The target was a bacterial PadR family transcriptional regulator.

Target sequence: MRIGKDLVAAAATPVVLGILADGESYGYAILQRISELSGGELAWSDGMLYPLLHRLERLGHVESEWRQAPGGRPRKHYRLSRQGEGVLADQRAQWNVVASVLDQVWPGGPDDRRPRLALGMG

Starting minibinder sequence: SRRAIILKALYSADDDEESLEQALDEIFQIALNGPDPDDPELQRVARYARRRLRARLRRARAR

Folding the sequences together gives this model.
Amino acid sequence: MRIGKDLVAAAATPVVLGILADGESYGYAILQRISELSGGELAWSDGMLYPLLHRLERLGHVESEWRQAPGGRPRKHYRLSRQGEGVLADQRAQWNVVASVLDQVWPGGPDDRRPRLALGMG
Amino acid sequence: SRRAIILKALYSADDDEESLEQALDEIFQIALNGPDPDDPELQRVARYARRRLRARLRRARAR
């Protein structure tokens, strides 16, 4: 399935901030995590991710540091800043409202909330 | 392709110091931190792009 670019762009900030809320990471690992979480349906390129990370850092929502584990390659690690935690919380609240409205207006709409089936849950 | 993404970063960067530094950082991460850090063609394109961006950055800093 191809997810439209407008929808990808609208969700980009909360997706990245949400991943970093679970722990610091680096660009390629973030790309892999996005693919894992979506079952491959939300695959981002390096060209989409790195400009966003730079913007988030410029806005103060994430912080970065070059690190190198012994014997490893240097990687730029990103972590959620204190300000970024607030931005993520705000984004979650807004997306919950949007999701609720959409669930109510779609044809054959569900009741107030339905659990979504998650691929890969045992 | 990652080579194409690197070239796009090179040619899309504005001539201000911040934009040029961002492009350099992006290219370094793509070339070093991706799945193919030893790909000689990727590294050749990354070196070309970095050389071009560094020249532009020197000019921006001299202003």

All structures and binding effects described here are computed predictions that would need to be confirmed by experiment.

## Step 1: Pro35 to Glu

Binder Pro35, a loop residue resting against target Tyr28, was mutated to Glu. Predicted binding was greatly reduced, and the starting design remained the reference, the best design so far. The variant could not be placed reliably on the target. Proline probably supplied both a rigid loop and a nonpolar surface for the aromatic ring, which a flexible, charged glutamate would not.

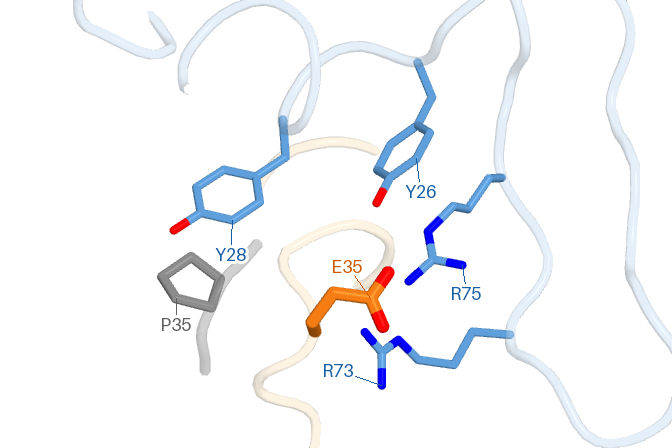
Binder Pro35 to Glu, overlaid on the reference pose, with the old side chain in gray, the new one in orange and target Tyr26, Tyr28, Arg73 and Arg75 in blue. Each close-up shows one of several predicted models, with close polar atoms joined by dashes; the discussion ignores those that don't recur across predictions.

## Step 2: Gln22 to Phe

Gln22, in binder helix 2, touched target His54 and formed a backbone hydrogen bond with it. Mutation to Phe was predicted to improve binding, and the variant became the reference. Phe22 lay against target Tyr50 and His54, suggesting that an aromatic ring suited these ring-bearing neighbours, even though binder Asp25 lost its hydrogen bond to His54.

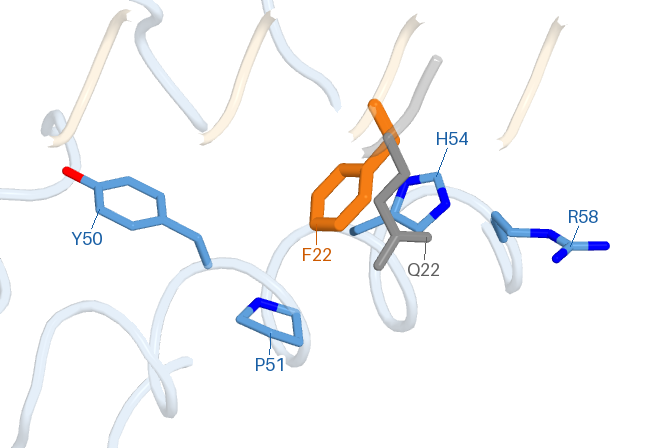
Binder Gln22 to Phe, with target Tyr50, Pro51, His54 and Arg58.

## Step 3: Gln29 to Ser

Binder Gln29, in helix 2, contacted target Tyr50 and Lys76 and hydrogen-bonded to Tyr78. With Ser in its place, predicted binding was essentially unchanged, and the reference was kept. Ser29 reached only Tyr50, while binder Asp25 gained packing against Lys76. The bond to Tyr78 therefore appeared dispensable, or its loss was offset.

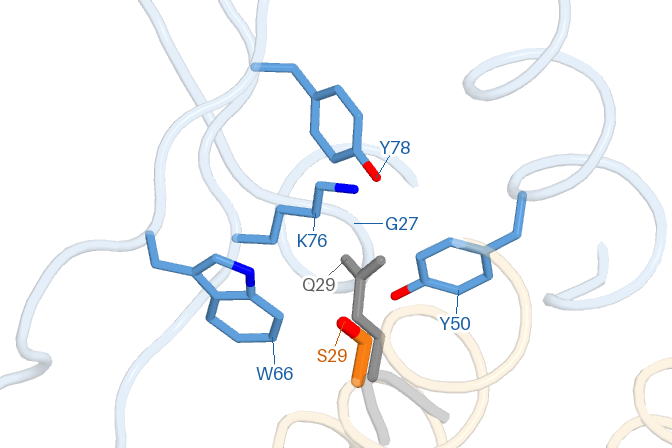
Binder Gln29 to Ser, with target Tyr50, Trp66, Lys76 and Tyr78.

## Step 4: Glu18 to Arg and Glu26 to Asp

Two mutations were combined in binder helix 2. Glu18, which formed a salt bridge with target Arg58, became Arg, and Glu26, which touched target Tyr50, became Asp. The pair was predicted to impair binding severely and was discarded. No dependable bound arrangement emerged. Arg18 may have repelled Arg58, and the shorter Asp26 may have covered Tyr50 poorly, but the effects could not be separated.

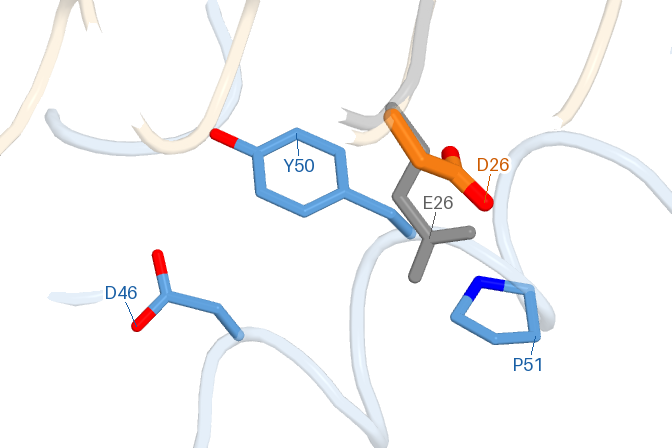
Binder Glu26 to Asp, overlaid on the reference pose, with target Asp46, Tyr50 and Pro51.

## Step 5: Gly34 to Leu

Binder Gly34, a loop residue that only grazed target Tyr28, was mutated to Leu. Predicted binding was sharply reduced, and Gly34 was retained. The modelled complex was too uncertain to assign contacts. The loop may have required a backbone shape accessible mainly to glycine, or lacked room for a bulky side chain.

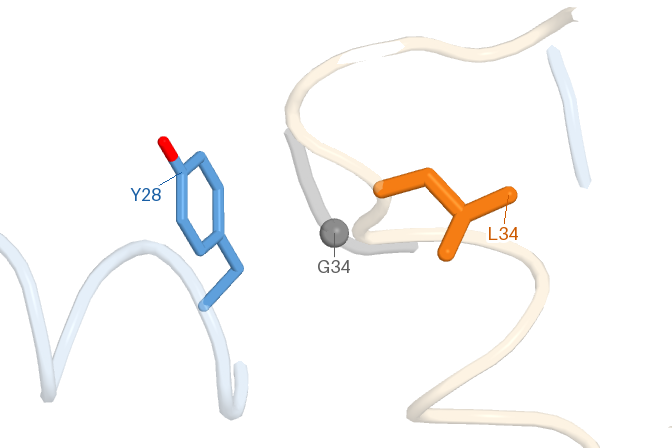
Binder Gly34 to Leu, overlaid on the reference pose, with target Tyr28.

## Step 6: Glu26 to Met

Binder Glu26, lying against target Tyr50, was mutated to Met. Predicted binding was improved, making this variant the reference. Met26 contacted both Tyr50 and Pro51 of the target, and binder Glu18 gained a hydrogen bond to target His54. A flexible, nonpolar side chain probably fitted this patch better than a carboxylate, particularly with the acidic target Asp46 nearby.

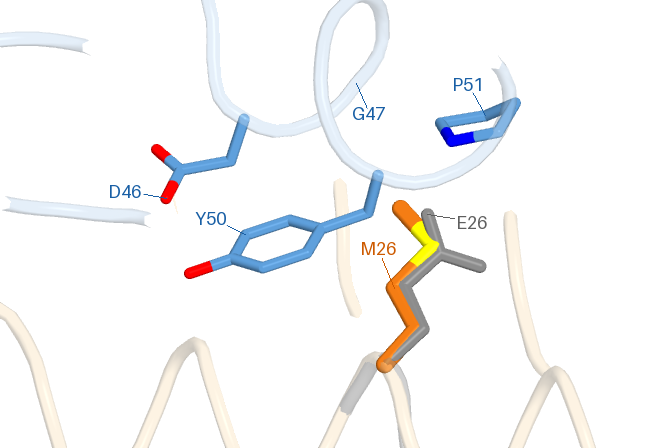
Binder Glu26 to Met, with target Asp46, Gly47, Tyr50 and Pro51.

## Step 7: Phe22 to Ile and Gln29 to Glu

Binder Phe22, which covered target Tyr50, Pro51 and His54, became Ile. Binder Gln29, which touched target Tyr50, Trp66 and Lys76 and hydrogen-bonded to Tyr78, became Glu. Together they were predicted to impair binding strongly, and neither was kept. The binder had no reliable position on the target. Loss of the flat aromatic surface, partial burial of a new charge, or both could have been responsible.

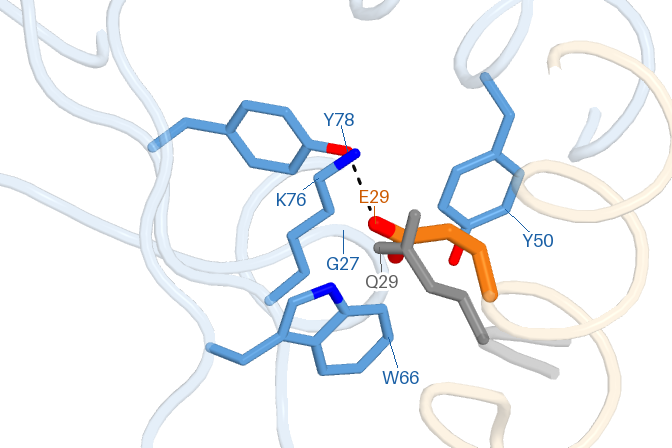
Binder Gln29 to Glu, with target Tyr50, Trp66, Lys76 and Tyr78.

## Step 8: Ile5 to Arg

Ile5, in binder helix 1, sat against target Asp46. Its mutation to Arg greatly reduced predicted binding, and the reference stood. Arg5 formed a salt bridge with Asp46, but binder Arg2 lost its own bridge to that residue, and binder Glu18 lost its hydrogen bond to target His54. The new arginine seemed to displace an existing charge pair while crowding positive charge onto the helix.

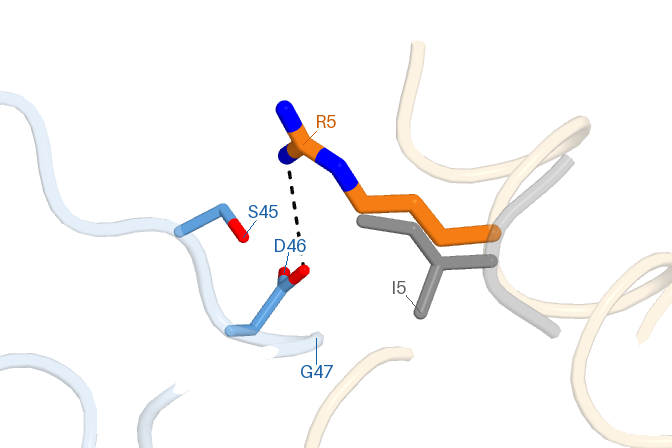
Binder Ile5 to Arg, with target Ser45, Asp46 and Gly47.

## Step 9: Pro37 to Val

Binder Pro37, a loop residue touching target Arg73, was mutated to Val. The change was predicted to improve binding and was carried forward. Val37 kept the Arg73 contact, although binder Asp38 lost its salt bridge there. Binder Arg2, Ile5 and Asp25 gained packing against target Asp46, Gly47 and Trp66, respectively. A less constrained loop may have let the helices settle, but the local contacts did not explain the gain.

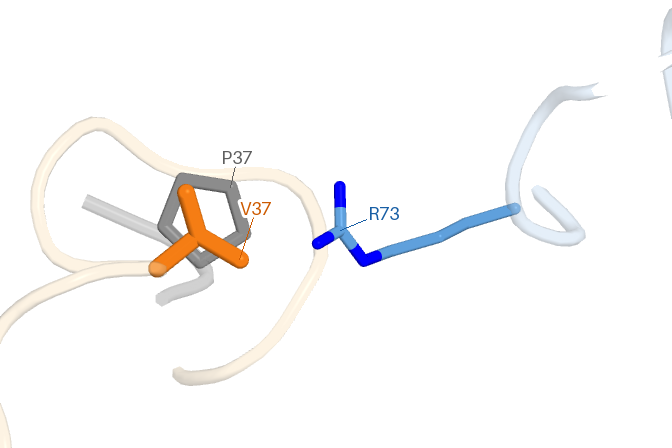
Binder Pro37 to Val, with target Arg73.

## Step 10: Arg2 to Tyr

Arg2, in binder helix 1, lay against target Asp46 and formed a salt bridge with it. On mutation to Tyr, predicted binding was severely reduced, so Arg2 was kept. Tyr2 made no consistent target contact, and the binder adopted a different pose. The charge pair had probably helped to hold the binder's orientation.

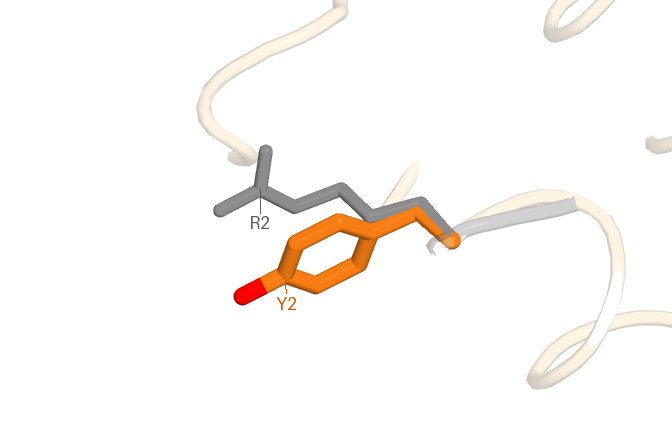
Binder Arg2 to Tyr, with the reference binder overlaid on the new pose and no target residue near enough to draw.

## Step 11: Ile5 to Asn

Binder Ile5, which touched target Gly47 in the current reference, was mutated to Asn. This was predicted to impair binding greatly and was not adopted. Asn5 contacted target Asp46, while binder Arg2 lost its packing there. As in step 8, a polar replacement disturbed Arg2, suggesting that a nonpolar residue at position 5 better supported the neighbouring charge pair.

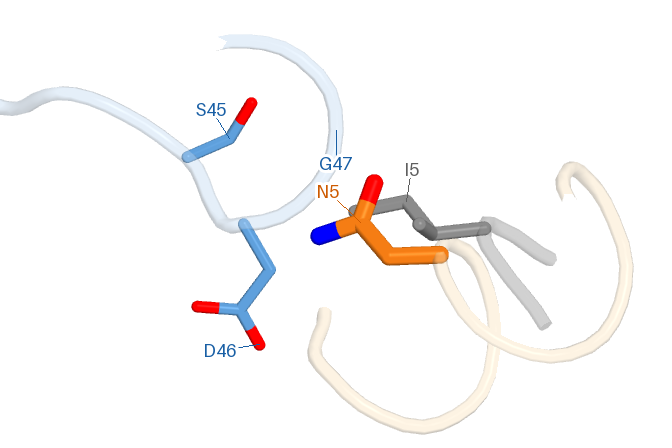
Binder Ile5 to Asn, with target Ser45, Asp46 and Gly47.

## Step 12: Asp25 to Asn and Gln29 to Ile

In binder helix 2, Asp25 became Asn and Gln29 became Ile. Asp25 had touched target Trp66 and formed a salt bridge with Lys76, while Gln29 had contacted target Tyr50, Lys76 and Tyr78. Predicted binding was strongly reduced, leaving the reference in place. No trustworthy complex was obtained. Since Ser had been tolerated at position 29, loss of the Asp25 charge was a plausible cause, but a poor fit of the branched Ile could not be excluded.

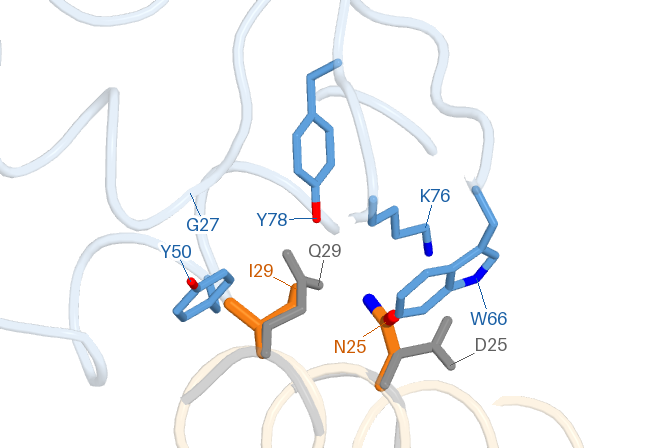
Binder Asp25 to Asn and Gln29 to Ile, overlaid on the reference pose, with target Tyr50, Trp66, Lys76 and Tyr78.

## Step 13: Ala4 to Gly and Leu32 to Asn

Binder Ala4, in helix 1 and without consistent target contact, became Gly. Binder Leu32, which met target Arg73 at the end of helix 2, became Asn. The pair was predicted to improve binding and entered the reference. Gly4 still made no stable contact, whereas Asn32 touched target Arg73 and Pro74. A polar amide may have suited this target loop better than leucine, although neither mutation was tested alone.

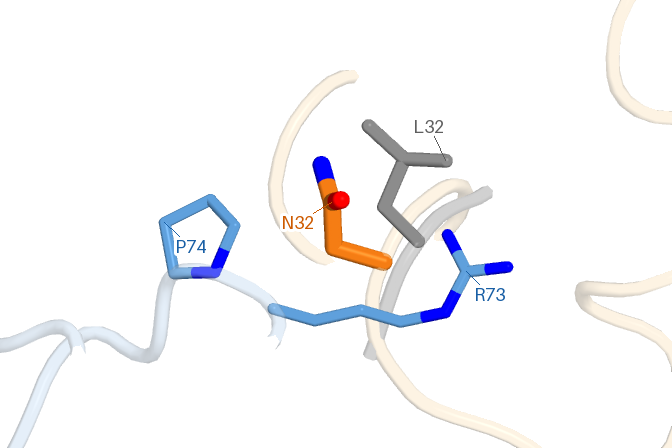
Binder Leu32 to Asn, with target Arg73 and Pro74.

## Step 14: Ala31 to Val and Asn32 to Gly

Binder Ala31, in marginal contact with target Arg73, became Val, and binder Asn32, against target Arg73 and Pro74, became Gly. Predicted binding was greatly reduced, and both mutations were dropped. The binder's placement became uncertain. Glycine removed a contacting side chain, and both new residues favor helices less than their predecessors, so either could have destabilized the end of helix 2.

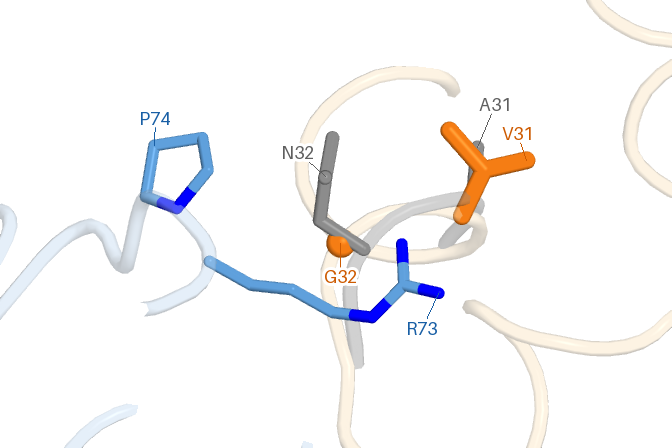
Binder Ala31 to Val and Asn32 to Gly, overlaid on the reference pose, with target Arg73 and Pro74.

## Step 15: Ser12 to Thr

Ser12, in binder helix 1, had no persistent target contact and was mutated to Thr. Predicted binding was about the same, and the reference was retained. Thr12 did not engage the target either, consistent with a conservative change outside the interface.

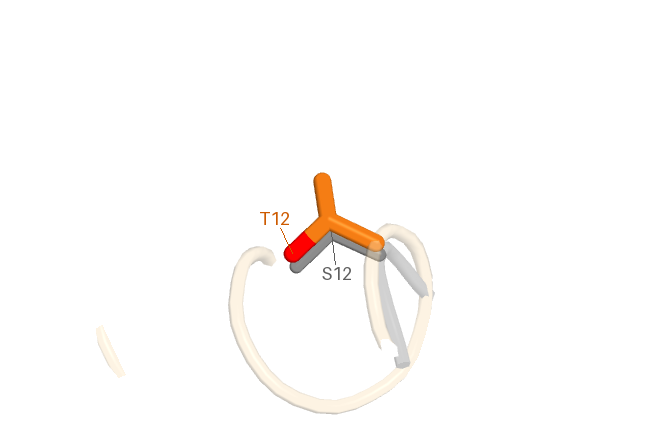
Binder Ser12 to Thr, with no target residue near enough to draw.

## Step 16: Ile30 to Glu

Ile30, in binder helix 2, rested against target Asp46 and Tyr50. Mutation to Glu was predicted to impair binding severely and was rejected. No reliable binding mode was found. Glutamate probably removed nonpolar cover from Tyr50 while bringing a like charge close to Asp46.

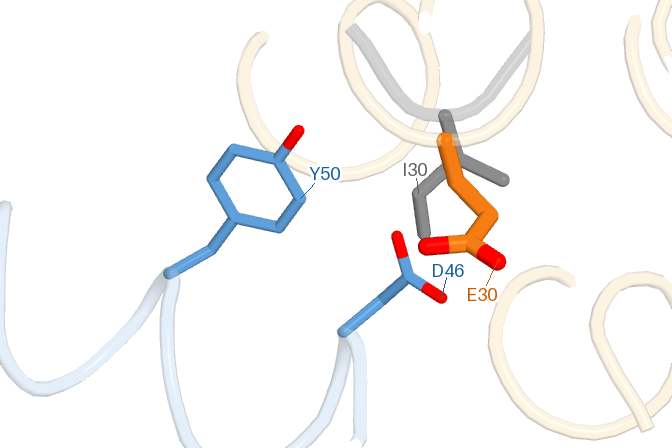
Binder Ile30 to Glu, overlaid on the reference pose, with target Asp46 and Tyr50.

## Final design and target preferences

The best design was the reference established in step 13. It carried Ala4 to Gly, Gln22 to Phe, Glu26 to Met, Leu32 to Asn and Pro37 to Val. Its predicted binding was greatly improved over the start, and its interface was modelled with confidence.

Final sequence: SRRGIILKALYSADDDEESLEFALDMIFQIANNGPDVDDPELQRVARYARRRLRARLRRARAR

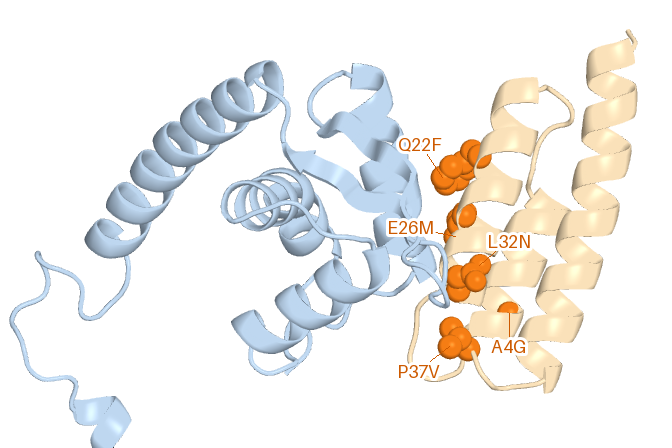
The final complex, with the target in pale blue, the binder in pale orange and side chains that differ from the start as orange spheres.

The predictions favored a nonpolar face on binder helix 2 around target Tyr50, with an aromatic residue at position 22 that also reached Pro51 and His54, Met at 26 and Ile at 30. Complementary charges flanked this face, pairing binder Arg2, Glu18 and Asp25 with target Asp46, Arg58 and Lys76, respectively, although only Arg2 was mutated alone. Binder position 5 favored Ile over the polar residues tried, and position 29 accepted either Gln or Ser.

Around the binder loop, the predictions favored Gly34, Pro35 against target Tyr28, Val37 against target Arg73, and Asn32 in combination with Gly4. Binder Phe28 contacted target Trp66 and Pro74, and binder Asn33 hydrogen-bonded to target Arg75 and the Pro74 backbone, but neither was varied.

The predictions argued against acidic residues at binder positions 30 and 35, bulk at position 34, and changes that removed or competed with the salt bridge between binder Arg2 and target Asp46.